# Fitting a nanobody to a bacterial ferredoxin

How does a protein grip a surface that is both acidic and greasy? This site on bacterial ferredoxin, an iron-sulfur electron carrier, mixes carboxylates with nonpolar side chains and loop backbone. Covering nonpolar groups is generally favorable, but polar groups stripped of water need new partners.

The target sequence: MTFVVLEECIRCKHTDCVEVCPVDCFYEGPNFLVIHPDECIDCALCEPECPVAAIRAEDEVPLGQRQFIALNGELAAHPNWTQITRKKPAPDDHDAWFGLPGKLAELDRNGA

The starting binder, a nanobody: EVQLVESGGGVVQPGGSLRLSCAASGFTISNYALYWYRQAAGIERELIASILVDGRTRYVDSVKGRFTISRDNSENTMYLQMNSLRAEDTGLYYCAALDILRVLRREGIQLYWGQGTLVTVSS

Here is the predicted structure of the unmutated complex.
Amino acid sequence: MTFVVLEECIRCKHTDCVEVCPVDCFYEGPNFLVIHPDECIDCALCEPECPVAAIRAEDEVPLGQRQFIALNGELAAHPNWTQITRKKPAPDDHDAWFGLPGKLAELDRNGA
Amino acid sequence: EVQLVESGGGVVQPGGSLRLSCAASGFTISNYALYWYRQAAGIERELIASILVDGRTRYVDSVKGRFTISRDNSENTMYLQMNSLRAEDTGLYYCAALDILRVLRREGIQLYWGQGTLVTVSS
């Protein structure tokens, strides 16, 4: 039982969601956030906090984005992806990437 | 003083039912997200069911359709109805509570735990 950060977060990375996580289960890369699926307690607090609606319950993930379920777990476990507990400024160009399709190719895996 | 006290555990045959209760004292559950966790011998504690302030309920696949989490704010109590019990459901069952308003106000994060109640499913 978990929540999943989806494609909408790629290159937008607003980080509003991390401030409300009671278990600090968010991990960051250069242009994306992920939720650690084994640390998440399914409280849903992060979902409404995202300005680009990038966070969904695992069972509500769109069919075209189900690869993000495994991707969140994979990246959260990687040593180059580090816990984030405080909001940071979004990338300067976040508005240019808002709502664009096909952003998975833009994901910076940070060597993952 | 915040307390959660589980009750209703016991020994039951496969296919049987039990209803667990989690009574809260020292706070009112109305603004709390509530959870049931299960711990089998030799395994880490796992989240199996949640009920949020807005009434949304969620379950792990292994209990979905068999277990039902509910809350009664007027009795300050959460429940877990367990039907069609299986041997693999054997374990200690814990309730937990998260103060949602405290998190939203950024006043700190605290997850309160009960002591656990034992459920044994054996033929």
């Amino acid at each position: 039982m978990t929540f999943v950060v989806l494609e909408e977060c790629i290159r937008c990375k607003h980080t509003d969601c991390v401030e409300v996580c009671p278990v600090d289960c968010f991990y960051e890369g250069p242009n994306f956030l992920v939720i650690h699926p084994d640390e998440c307690i399914d409280c849903a607090l992060c979902e409404p906090e995202c300005p680009v609606a990038a966070i969904r319950a695992e069972d509500e993930v769109p069919l075209g984005q189900r690869q993000f379920i495994a991707l969140n777990g994979e990246l959260a476990a990687h040593p180059n992806w580090t816990q984030i507990t405080r909001k940071k400024p979004a990338p300067d160009d976040h508005d240019a990437w808002f709502g664009l399709p096909g952003k998975l190719a833009e994901l910076d895996r940070n060597g993952a | 003083e915040v307390q959660l006290v589980e009750s209703g555990g016991g020994v039951v045959q496969p296919g049987g039912s039990l209803r667990l209760s989690c009574a809260a004292s020292g706070f009112t559950i109305s603004n709390y997200a509530l959870y049931w966790y299960r711990q089998a011998a030799g395994i880490e504690r796992e989240l199996i069911a949640s009920i949020l302030v807005d009434g949304r309920t969620r379950y792990v696949d292994s209990v979905k359709g068999r277990f039902t989490i509910s809350r009664d704010n007027s009795e300050n109590t959460m429940y877990l109805q367990m039907n069609s019990l299986r041997a693999e459901d054997t374990g200690l069952y814990y309730c937990a509570a998260l103060d949602i308003l405290r998190v939203l106000r950024r006043e700190g994060i605290q997850l309160y735990w009960g002591q656990g109640t034992l459920v044994t499913v054996s033929s």

Residues are numbered sequentially along each chain, without an antibody numbering scheme. All structures and outcomes here are computed predictions, and binding has not been measured. Each step edits the parent sequence, meaning the best binder so far, and is judged against it.

## 1. L52F

Binder Leu52, in CDR2, rests against target Cys43, so what happens if it becomes phenylalanine? The variant is inferior by the score and is dropped. It cannot be placed reliably on the target, leaving no contacts to explain why.

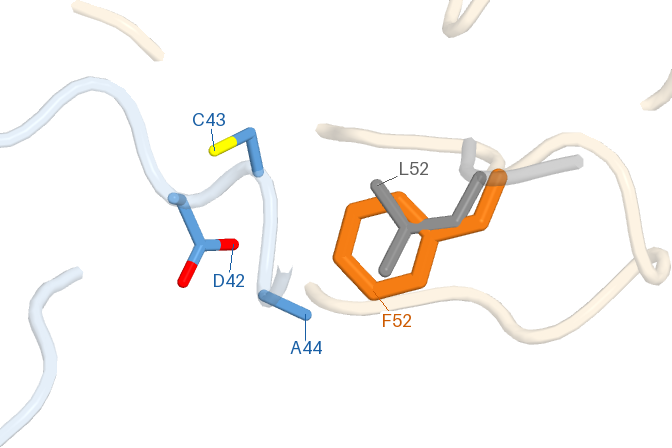
L52F beside target Asp42, Cys43 and Ala44, with the old side chain gray, the new one orange and target residues blue. Throughout, dashed lines are the polar contacts of just the one model drawn; some don't hold up in repeat predictions, and the text doesn't count them.

## 2. A33N+I109F+Q110E

Binder Ile109 in CDR3 touches target Pro22, while binder Ala33 and Gln110 have no steady partners. What comes of changing all three? The modelled interaction gets much stronger, and this becomes the parent sequence.

Asn33, in CDR1, hydrogen-bonds to the backbone of target Cys43, and Phe109 covers target Pro22, Val23 and Ile41. Glu110 finds no lasting contact. Binder Val103 gains target Pro22, while binder Tyr35 loses its packing against target Ile41. The hydrogen bond and broader nonpolar cover plausibly help, but this step isolates neither.

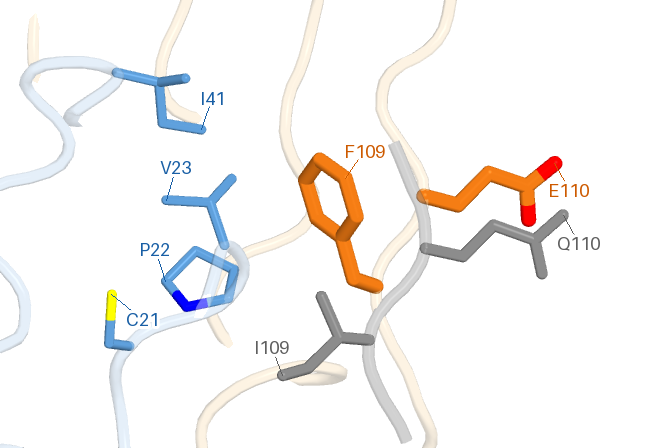
I109F+Q110E with target Pro22, Val23 and Ile41.

## 3. Y35K+L104F+R106F

Binder Tyr35 grazes target Ile41 to Cys43, Leu104 lies on target Val20 and Leu45, and Arg106 forms a salt bridge with target Glu19. How do a lysine and two phenylalanines fare? They are predicted to destabilize the complex greatly.

Lys35 hydrogen-bonds to the target backbone at Ile41 and Asp42, and both rings keep the old packing partners. The salt bridge disappears, a possible cause, though the edits cannot be separated.

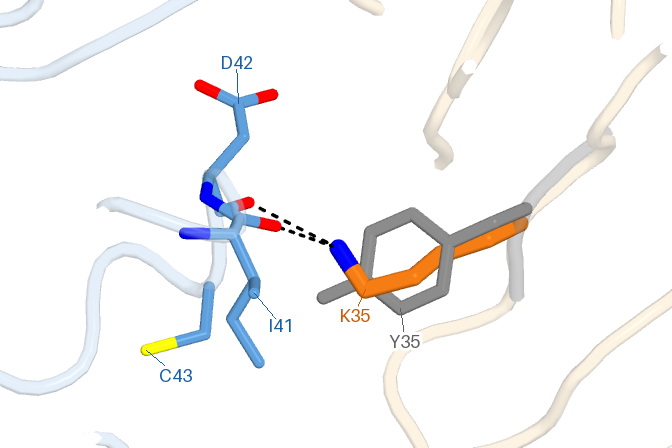
Y35K with target Ile41, Asp42 and Cys43.

## 4. R58K

In CDR2, Arg58 forms salt bridges with target Asp42 and Asp59 and hydrogen-bonds to the backbone of target Thr2. Can lysine do the same job? By the score it is far inferior, and no dependable pose emerges. Charge alone seems insufficient, perhaps because arginine's broad guanidinium group can serve several partners at once.

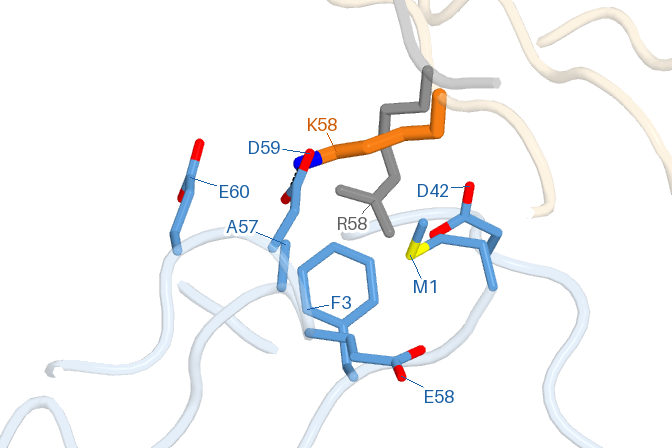
R58K with target Met1, Phe3, Asp42 and Asp59.

## 5. L52F

Binder Leu52 now only brushes target Asp42, Cys43 and Ala44. What does phenylalanine do in this setting? It is predicted to stabilize the complex and is carried forward.

The ring packs against all three and target Phe3. Binder Tyr35 and Leu47 also settle against target Asp42, with Tyr35 hydrogen-bonding to its backbone. Since the same edit loses in step 1, the edits of step 2 probably alter the fit enough to accommodate a ring.

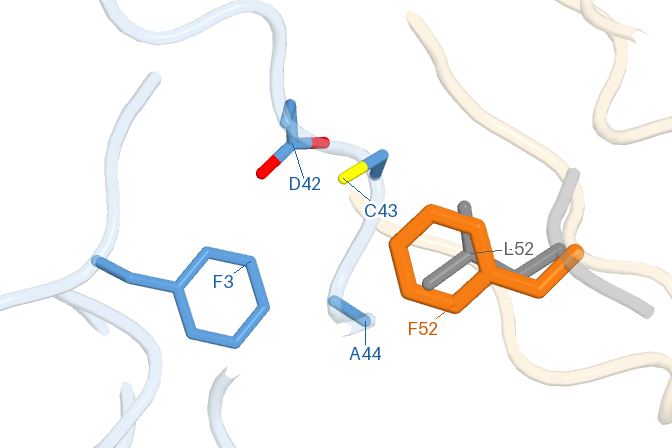
L52F with target Phe3, Asp42, Cys43 and Ala44.

## 6. R56L

Arg56, in CDR2, pairs with target Glu47 and Glu60. What if leucine takes its place? The modelled interaction gets much weaker, and the binder's placement becomes uncertain. The likely reason is that a hydrocarbon cannot form either salt bridge.

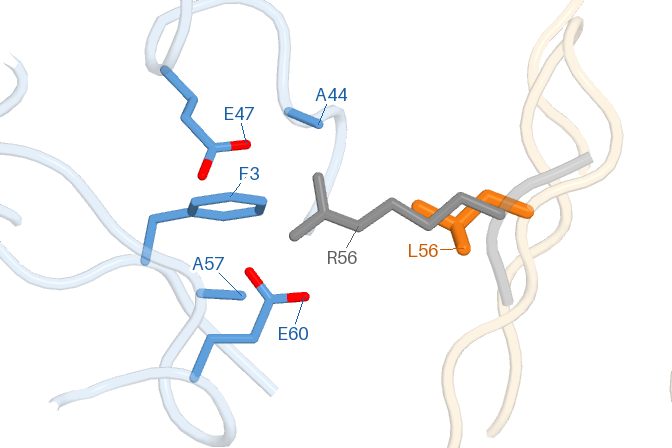
R56L with target Phe3, Glu47 and Glu60.

## 7. V103A

Val103, in CDR3, sits against target Pro22 and Leu45. How much do its two methyl groups matter? Removing them is predicted to destabilize the complex sharply. Alanine hardly reaches either partner, which suggests a gap in the nonpolar packing.

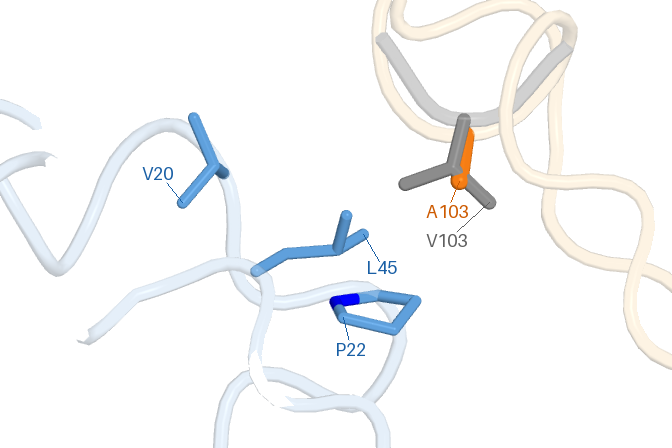
V103A with target Val20, Pro22 and Leu45.

## 8. R56F

Could an aromatic ring suit the spot where binder Arg56 meets target Glu47 and Glu60? Phenylalanine is far inferior by the score, with no trustworthy pose. Its bulk presumably offers the two carboxylates little in exchange for the lost charge.

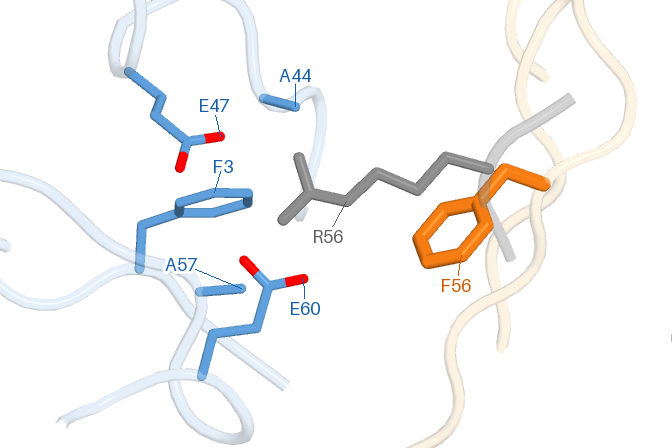
R56F with target Ala44, Glu47 and Glu60.

## 9. Y35R

Tyr35, in CDR1, now leans on target Asp42 and hydrogen-bonds to its backbone. What does arginine make of this acidic neighbor? The modelled interaction gets weaker.

Arg35 bonds to the backbone of target Ile41 and forms no salt bridge, while binder Ser50 loses its hydrogen bond to target Asp42. The edit appears to disturb the network around that aspartate.

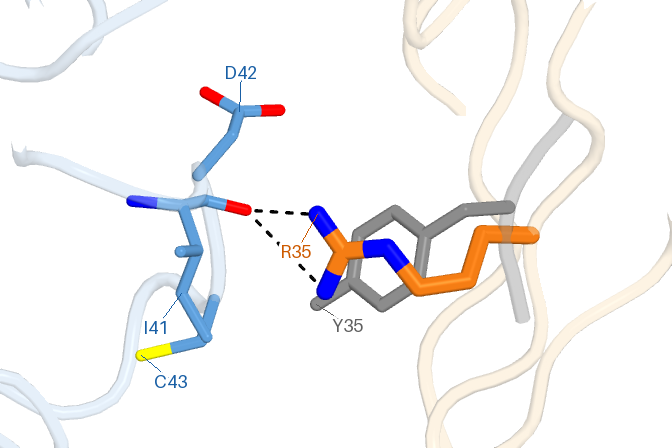
Y35R with target Ile41, Asp42 and Cys43.

## 10. S50R+V103Y+L104M

Binder Ser50 hydrogen-bonds to target Asp42, while binder Val103 and Leu104 together cover target Val20, Pro22 and Leu45. What follows from lengthening all three side chains? The combination is predicted to destabilize the complex severely and yields no reliable arrangement. Crowding is plausible, but no single edit can be blamed.

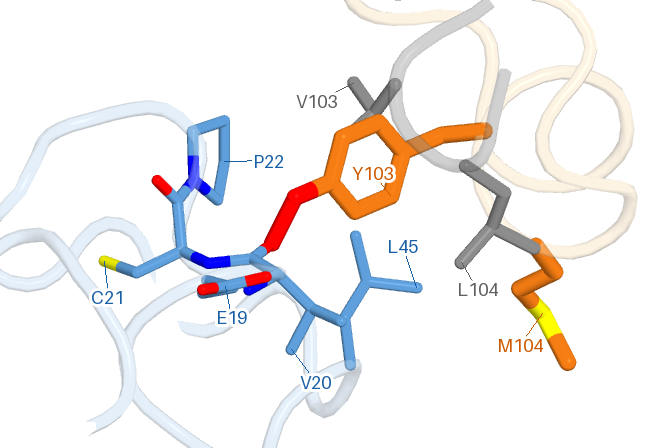
V103Y+L104M with target Val20, Pro22 and Leu45.

## 11. R56Y

Tyrosine can donate a hydrogen bond, so can it replace binder Arg56 beside target Glu47 and Glu60? The modelled interaction gets far weaker, with the pose unresolved. One neutral hydroxyl is probably a poor substitute for two salt bridges.

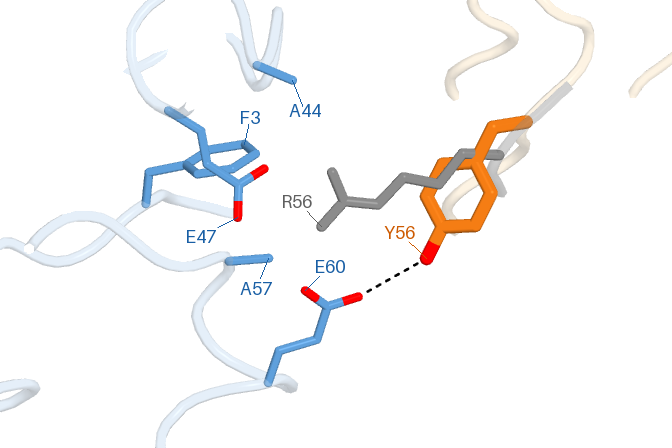
R56Y with target Glu47, Ala57 and Glu60.

## 12. R56G

What if binder Arg56, still paired with target Glu47 and Glu60, loses its side chain altogether? Glycine is also far inferior by the score and gives no convincing placement. Because small and large replacements both lose, the missing charge is the simplest shared explanation.

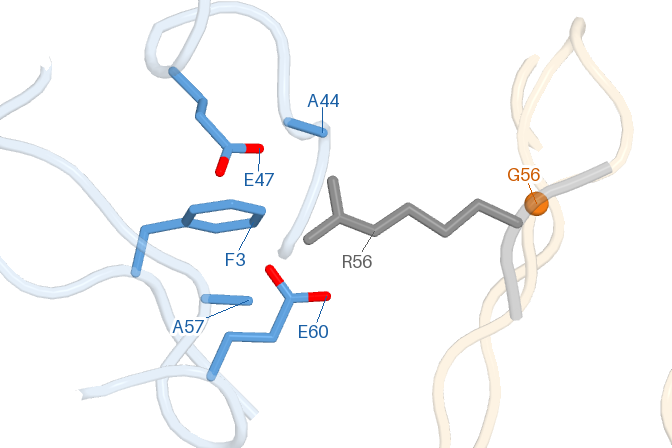
R56G with target Phe3, Glu47 and Glu60.

## 13. L104K

Leu104, in CDR3, contacts target Val20 and Leu45. Does an acidic target welcome lysine here? The edit is predicted to destabilize the complex. Lys104 keeps target Leu45 but loses Val20, suggesting that a branched hydrocarbon covers this patch better than a slender, charged chain.

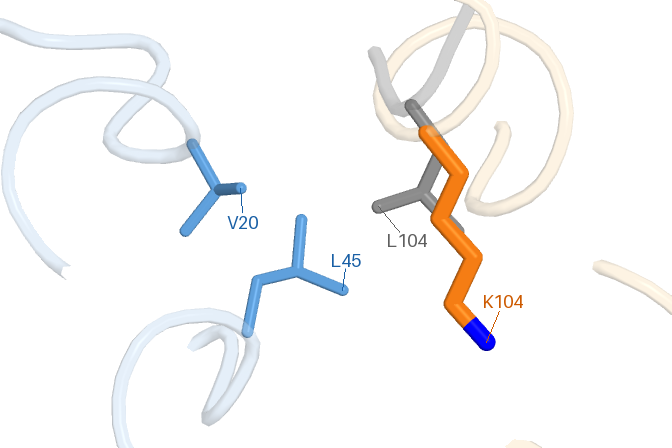
L104K with target Val20 and Leu45.

## 14. Y59R

Binder Tyr59, in CDR2, skims target Met1. What difference does arginine make? The score is essentially unchanged, and the parent sequence stays. Arg59 makes the same glancing contact, so this position probably contributes little to the interface.

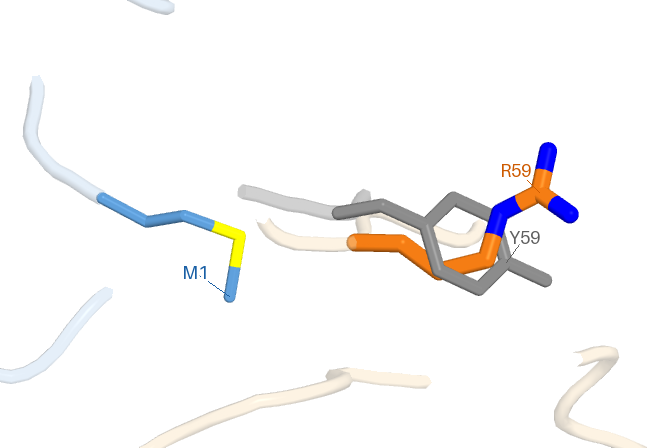
Y59R with target Met1.

## 15. F52N

Binder Phe52 spans target Phe3, Asp42, Cys43 and Ala44. Would a small polar amide suit this surface? The modelled interaction gets much weaker.

Asn52 only grazes target Asp42 to Ala44. Binder Tyr35 loses its hold on target Asp42, and binder Val103 trades target Pro22 for Val20. The ring seems to support other contacts as well as making its own.

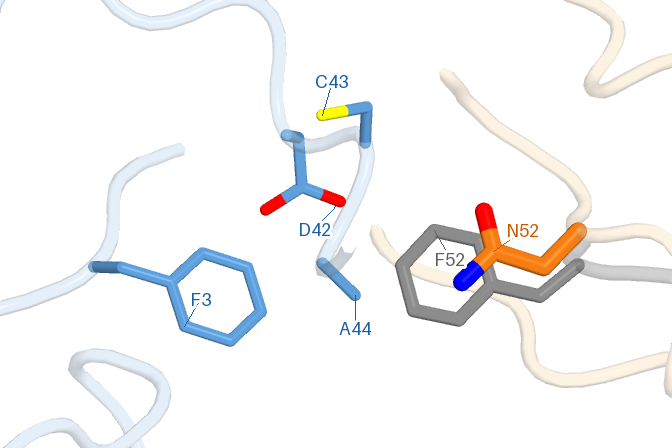
F52N with target Phe3, Asp42, Cys43 and Ala44.

## 16. N33W

Binder Asn33 hydrogen-bonds to the backbone of target Cys43. How does tryptophan compare? It is far inferior by the score, and its pose is too uncertain to interpret. The indole may be too large to reproduce that close polar contact.

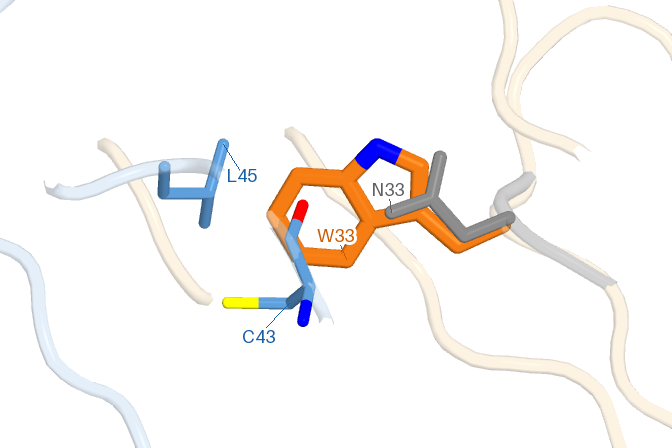
N33W laid onto the parent sequence's pose, with target Cys43 and Leu45.

## What does this target want?

The best design comes from step 5 and carries A33N+L52F+I109F+Q110E. It is far superior to the start by the score, and its interface is predicted with moderate confidence.

Its sequence: EVQLVESGGGVVQPGGSLRLSCAASGFTISNYNLYWYRQAAGIERELIASIFVDGRTRYVDSVKGRFTISRDNSENTMYLQMNSLRAEDTGLYYCAALDILRVLRREGFELYWGQGTLVTVSS

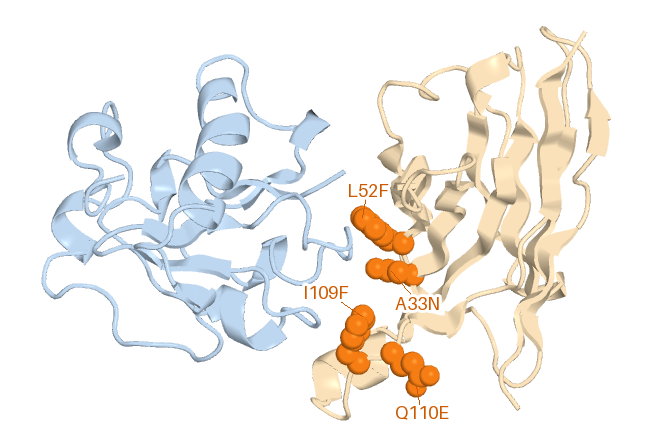
The whole final complex, with the target pale blue, the binder pale orange and side chains that differ from the start as orange spheres.

The predictions favor arginines facing the target's acids: binder Arg56 for target Glu47 and Glu60, and binder Arg58 for target Asp42 and Asp59. Binder Arg106 pairs with target Glu19 and framework Lys64 with target Asp59, though neither is tested alone.

Along the target loop from Ile41 to Ala44, they favor an aromatic ring at binder position 52, supported by hydrogen bonds from binder Asn33, Tyr35 and Ser50. That ring helps only once the edits of step 2 are present, so a rejected edit can deserve another try in a new context.

Over target Val20, Pro22, Val23 and Leu45, they favor close nonpolar cover from CDR3 residues Ile100, Val103, Leu104 and Phe109.

On the binder, the predictions argue against neutral residues at 56, lysine at 58 or 104, smaller side chains at 52 or 103, and great bulk at 33. They also discourage adding positive charge merely because the target is acidic: charge appears to pay where it reaches a carboxylate with suitable geometry.